# Designing a nanobody against a DUF4177 protein

The target is a DUF4177 domain-containing protein from Desulfobulbales.

Target sequence: MKIIIGIFQNKEEVTKFHKYRMLDISSLTEVGPFFSKNQALSWMKELHSQIDNSEVAYIPENGDSKLKWYGFTFEE

Starting nanobody, numbered sequentially: QVQLVESGGGLVQAGDSLRLSCAASGRTSSINLMAWFRQAPGKEREFVAAIILRIGYTYYADSVRGRFTISKDNAKNTVNLRMNSLKSEDTAIYYCAALTSRRIGNFAAPEEYDYWGQGTQVTVSS

Nothing here was measured at the bench: all structures and outcomes are computed predictions.

## The CDR2 and CDR3 contacts

The first design carried R54L in CDR2, and predicted affinity decreased sharply. The nanobody's Arg54 had formed a salt bridge with Glu75, on a strand of the target. Leucine has no charge to offer that carboxylate, which probably explains why no reliable binding pose emerged. The starting sequence remained the current lead.

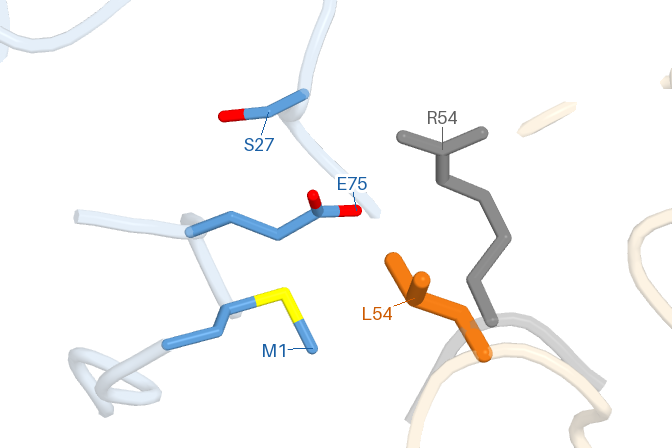
R54L beside target Met1, Ser27 and Glu75, with the old side chain in gray, the new one in orange and target residues in blue. In every panel, a dashed line is a polar contact in that particular model; the text counts only contacts that most of the models share.

With I52S/R102Q, the modelled interaction became far weaker, and the nanobody's placement was uncertain. Ile52 in CDR2 had only grazed target Val31. Arg102 in CDR3, however, had hydrogen-bonded to the target's Thr29 and to the backbone of Ser27 and Leu28, while pairing main chains with Glu30. A shorter, neutral glutamine may be unable to span that network, though the serine could also have contributed.

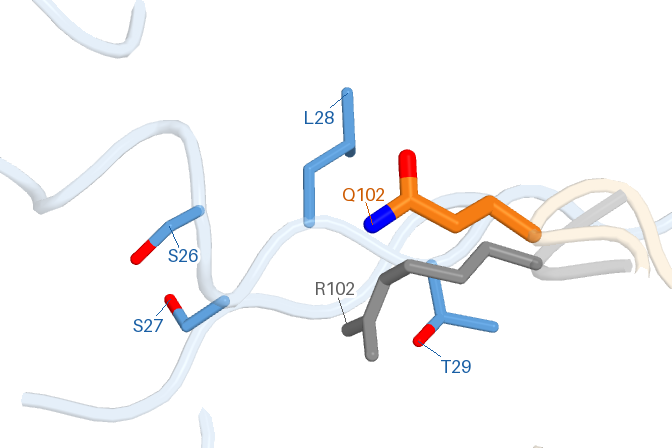
R102Q with target Ser26, Ser27, Leu28 and Thr29.

T58K/I104F brought a large decrease in predicted affinity. Thr58 in CDR2 had made hydrogen bonds, one involving backbone, to Gln50 on a target helix. Ile104 in CDR3 had paired its backbone with target Glu30 and Gly32. Either larger side chain might have disturbed these close contacts, but there was no dependable pose to inspect.

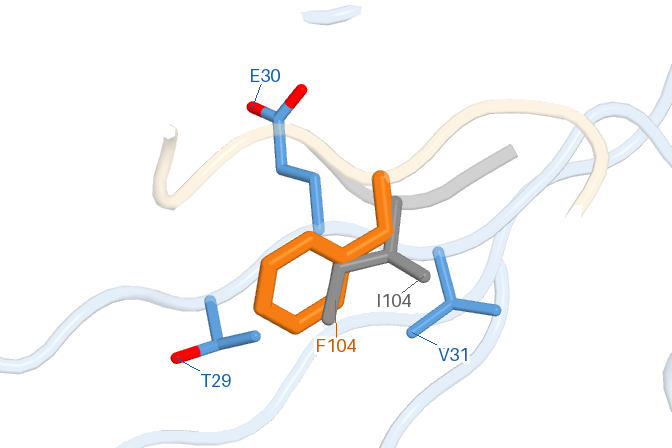
I104F with target Thr29, Glu30 and Val31.

The next design, G56L/G105D, made the modelled interaction much weaker. Gly56 in CDR2 had just brushed target Gln50, and Gly105 in CDR3 had done the same at target Gly32. Glycine fits tight spaces and allows unusual backbone angles, so crowding or loop strain at either site could explain why the complex no longer took a clear shape.

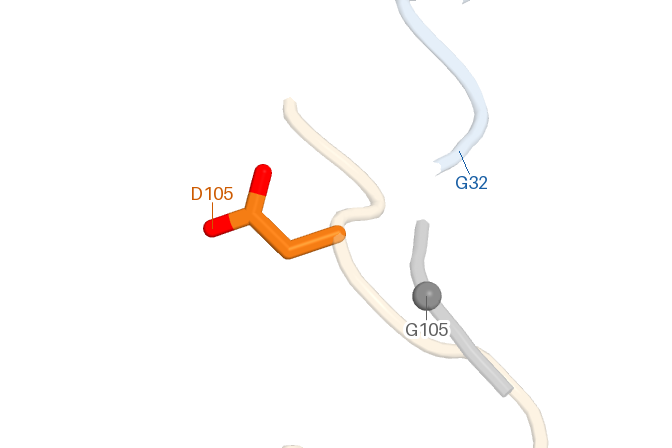
G105D next to target Gly32.

Predicted affinity fell steeply with R103L/I104F, which also lacked a credible pose. The nanobody's Arg103 had formed a salt bridge with target Glu30 while lying near the like charge of target Lys11. Leucine would remove both the attraction and the repulsion, but its effect could not be separated from that of the neighboring phenylalanine.

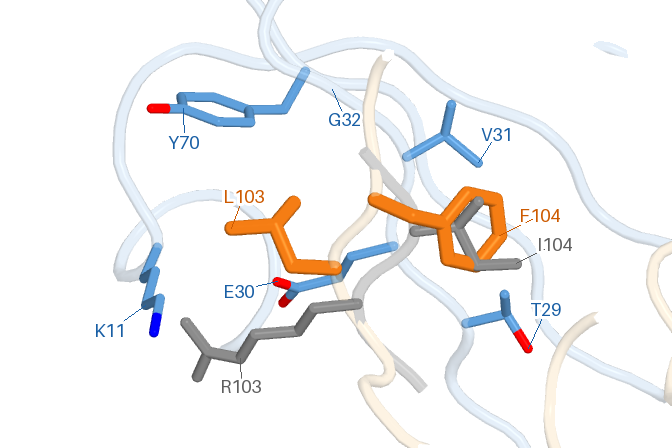
R103L/I104F among target Lys11, Thr29, Glu30, Val31, Gly32 and Tyr70.

## Around the target's helix and strands

Y59D, in CDR2, strengthened the modelled interaction and became the current lead. Tyr59 had hydrogen-bonded to target Trp43, whereas Asp59 made no lasting contact. Elsewhere, the nanobody's Ile55 traded packing against target Ile51 for Thr73, and Arg102 moved a hydrogen bond from the backbone of target Ser27 to that of Ser26. These shifts do not obviously explain the gain, but the bond to Trp43 was evidently dispensable.

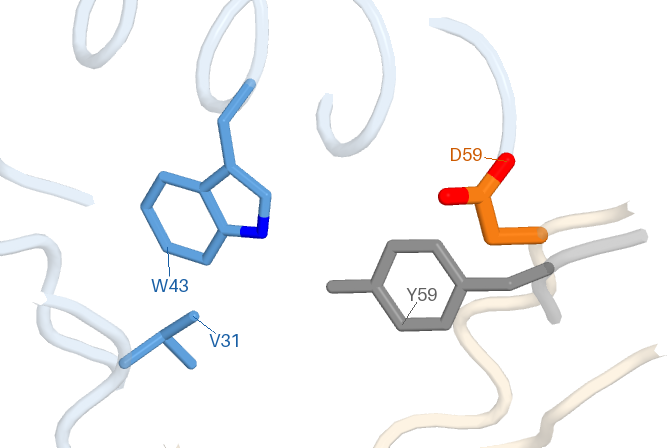
Y59D near target Val31 and Trp43.

On this new lead, R54K/T58P greatly decreased predicted affinity and left the pose unresolved. Lysine kept the charge that Arg54 had presented to target Glu75, but has a shorter reach and fewer hydrogen-bond donors. Proline lacks both the hydroxyl and the backbone NH of Thr58, the partner of target Gln50. Either substitution could have been responsible.

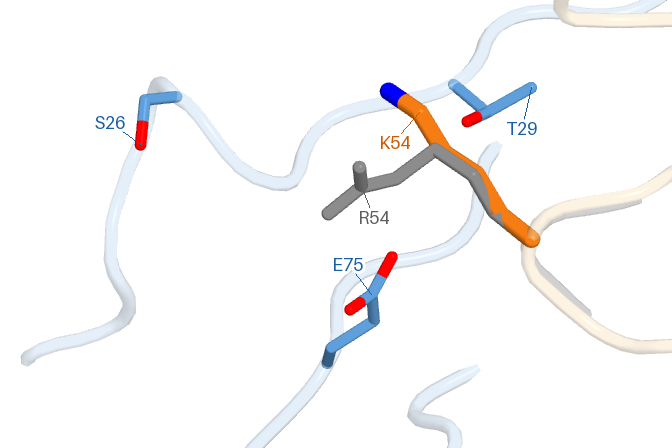
R54K, laid onto the earlier design's pose, with target Ser26, Thr29 and Glu75.

I104F/P110S, both in CDR3, left the modelled interaction far weaker. Phe104 retained the backbone bonds to target Glu30 and Gly32 and added packing against Thr29. Position 110 had no persistent target contact as either proline or serine. The contacts therefore did not account for the loss.

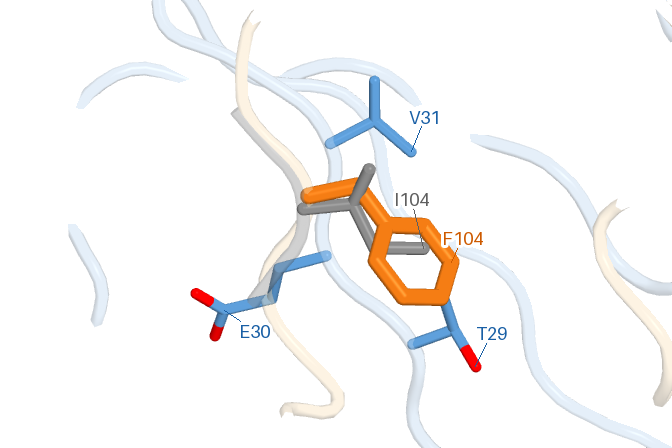
I104F, from the I104F/P110S design, with target Thr29, Glu30 and Val31.

A large drop in predicted affinity followed I55D/I104V, and no trustworthy pose was found. Ile55 in CDR2 had rested against target Ile3, Leu47 and Thr73, a largely nonpolar patch where burying an aspartate would be costly. That seems a likelier cause than trimming one carbon from the nanobody's Ile104, although neither substitution was tested alone.

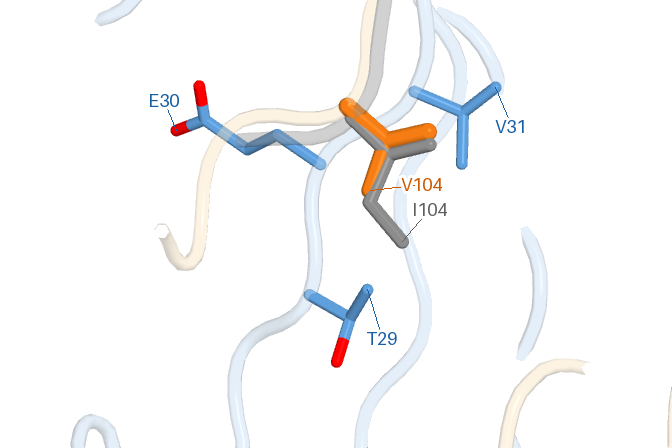
I104V, superimposed on the earlier design's pose, with target Thr29, Glu30 and Val31.

Y57F, in CDR2, left predicted affinity essentially unchanged and was not adopted. Phenylalanine lay against the same helical residues of the target as tyrosine had: Trp43, Glu46, Leu47 and Gln50. The hydroxyl apparently added little.

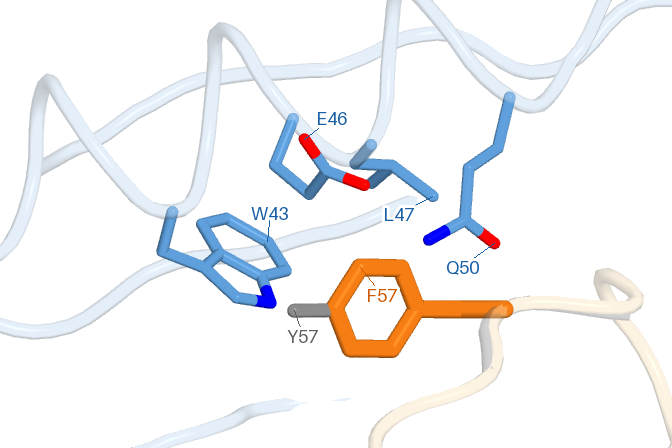
Y57F against target Trp43, Glu46, Leu47 and Gln50.

## CDR3 along the strand edge

The modelled interaction got weaker with G105P. Like the glycine before it, the nanobody's Pro105 made only glancing contact with target Gly32. With no change in contacts to explain the decrease, one possibility is that this part of the loop prefers backbone angles that proline restricts.

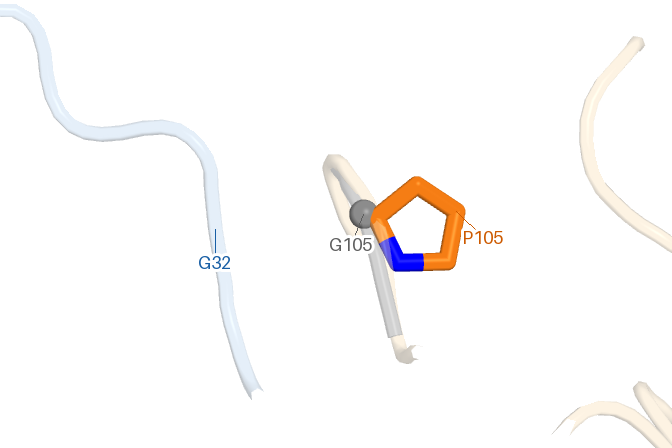
G105P beside target Gly32.

I104F on its own decreased predicted affinity by a wide margin. Phe104 again kept the backbone bonds to target Glu30 and Gly32 and leaned on Thr29. Meanwhile, the nanobody's Arg102 regained its bond to the backbone of target Ser27, and Ile55 lost contact with target Thr73.

These small changes hardly explain so large an effect. Perhaps the branched isoleucine supports an extended, strand-like backbone better than a bulky ring does. Whatever the cause, this substitution may well have been enough to undermine the earlier pairs that contained it.

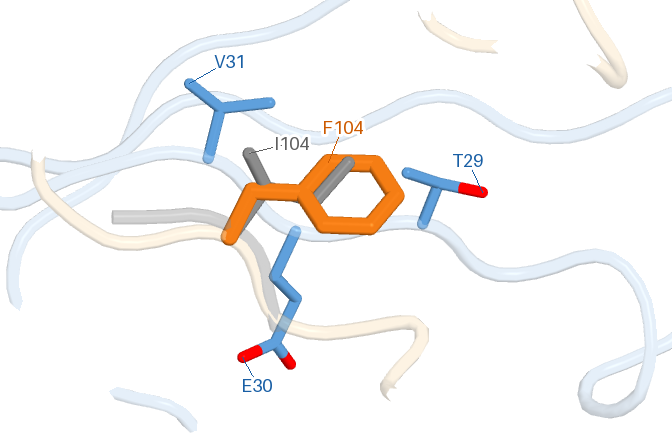
The single substitution I104F with target Thr29, Glu30 and Val31.

## CDR2 at the helix face

Y57G made the modelled interaction much weaker. The nanobody's Tyr57 had covered target Trp43, Glu46, Leu47 and Gln50, but glycine only skimmed Leu47 and Gln50. Removing the ring presumably left this face of the helix uncovered.

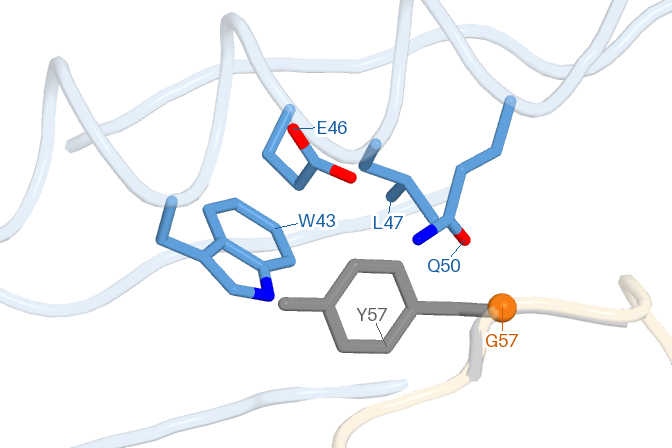
Y57G facing target Trp43, Glu46, Leu47 and Gln50.

For Y57L, predicted affinity decreased heavily, and the nanobody could not be placed with confidence. Leucine is hydrophobic, but it lacks the broad, flat surface that tyrosine had laid on the target helix. Together with the phenylalanine and glycine results, this suggested that position 57 needs an aromatic ring.

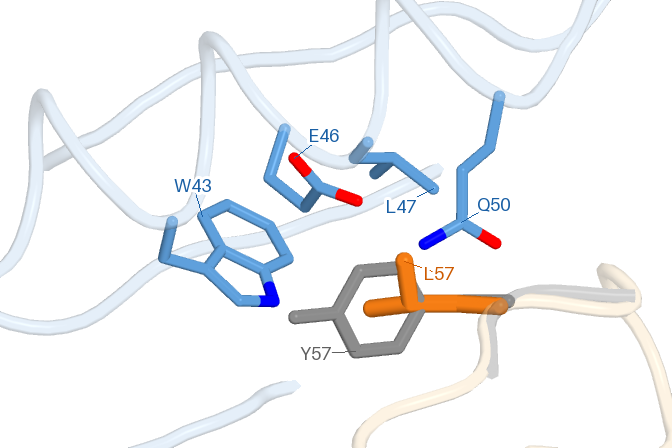
Y57L with target Trp43, Glu46, Leu47 and Gln50.

## Where the two loops meet the target

Predicted affinity increased with I52M, which joined Y59D in the current lead. Ile52 had lightly touched target Val31, and methionine reached Thr29 as well, still lightly. The nanobody's Arg102 regained packing and a hydrogen bond at target Ser27, and Ile104 picked up packing against Thr29, while Ile55 lost Thr73. The longer, more flexible side chain may have helped CDR3 settle against the strand, although similar shifts had accompanied the loss with I104F.

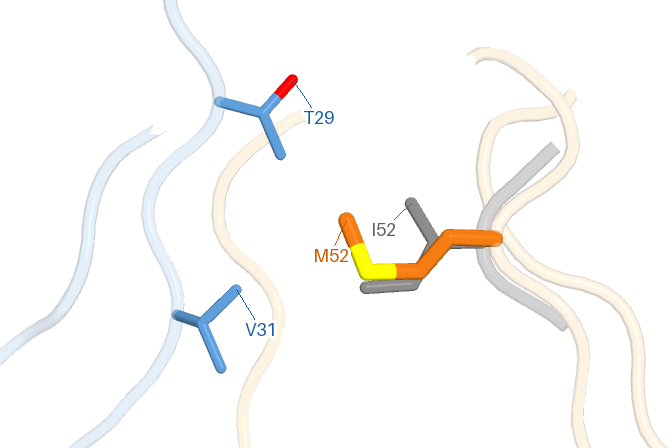
I52M near target Thr29 and Val31.

Y57F/F107D made the modelled interaction stronger, and both substitutions were carried forward. Phe57 preserved the packing on target Trp43, Glu46, Leu47 and Gln50. Position 107, in CDR3, had no sustained target contact before or after. Because Y57F alone had been neutral on an earlier lead, F107D is the likelier source of the gain, but it was never tested separately and the contacts offer no mechanism.

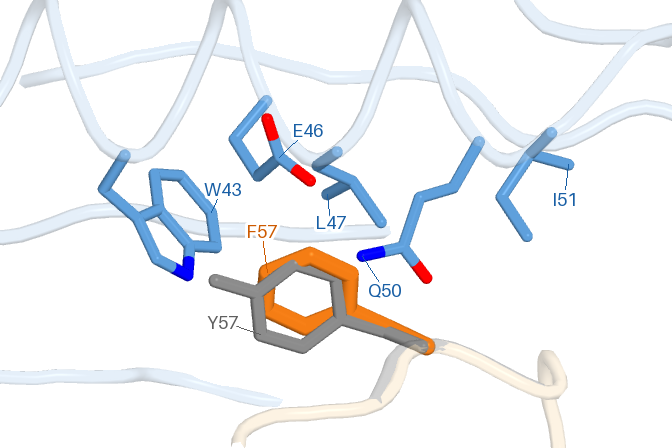
Y57F, from the Y57F/F107D design, with target Trp43, Glu46, Leu47, Gln50 and Ile51.

With I55L/G105Y, predicted affinity decreased substantially. The nanobody's Leu55 kept target Ile3 but exchanged Leu47 for Thr73. Tyr105 went well beyond glycine's light touch, hydrogen-bonding to target Glu30 and packing against Gly32, Pro33 and Tyr70, while Arg102 lost its bond to the backbone of target Ser27. The new contacts may have come at the expense of the existing fit, though either substitution could have caused the decrease.

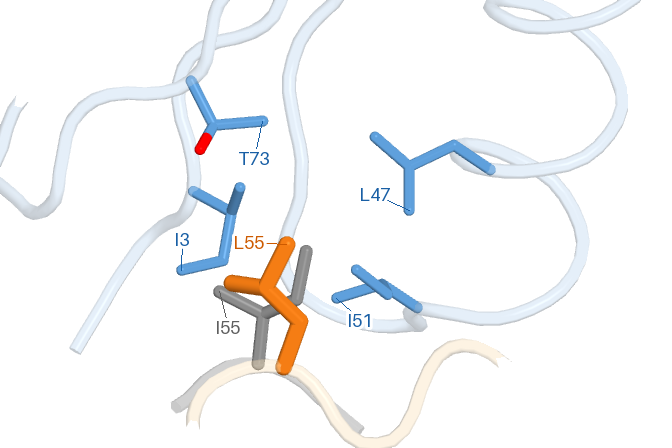
I55L with target Ile3, Leu47, Ile51 and Thr73.

## The complete interface

The best design overall carried I52M/Y57F/Y59D/F107D. Its interface was modelled with confidence, and its predicted affinity was far higher than that of the starting nanobody.

Final sequence: QVQLVESGGGLVQAGDSLRLSCAASGRTSSINLMAWFRQAPGKEREFVAAIMLRIGFTDYADSVRGRFTISKDNAKNTVNLRMNSLKSEDTAIYYCAALTSRRIGNDAAPEEYDYWGQGTQVTVSS

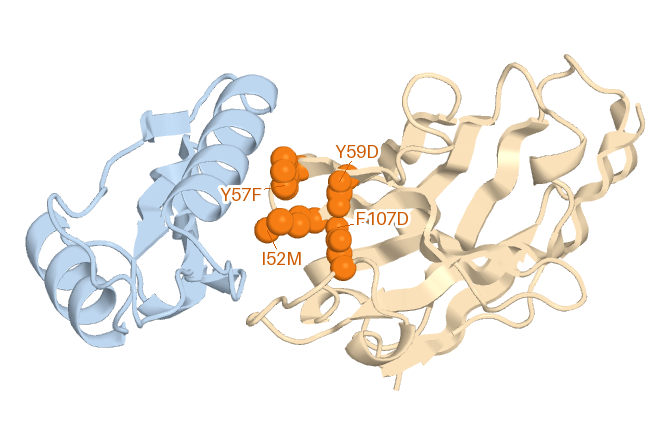
The whole final complex, with the target in pale blue, the nanobody in pale orange and side chains that differ from the start as orange spheres.

The predictions favor a nanobody that grips this target with both loops. In CDR2, they favor an aromatic ring at 57 against the target's Trp43–Gln50 helix face, and Arg54 paired with target Glu75. In CDR3, they favor Ile104 within a stretch that pairs backbones with target Glu30 and Gly32.

Other nanobody residues appear worth keeping, although they were only changed in pairs. These are Ile55 on target Ile3 and Leu47, Thr58 bonded to Gln50, Arg102 reaching across Ser27 to Glu30, Arg103 bridging to Glu30, and the small Gly56.

The predictions argue against leucine at 54, a nonaromatic residue at 57, phenylalanine at 104 and replacing Gly105 with proline, and more tentatively against a charge at 55. Extra contacts were no guarantee of a stronger modelled interaction. The favored changes lay at the margins of the interface: methionine at 52, aspartate at 59 and probably aspartate at 107.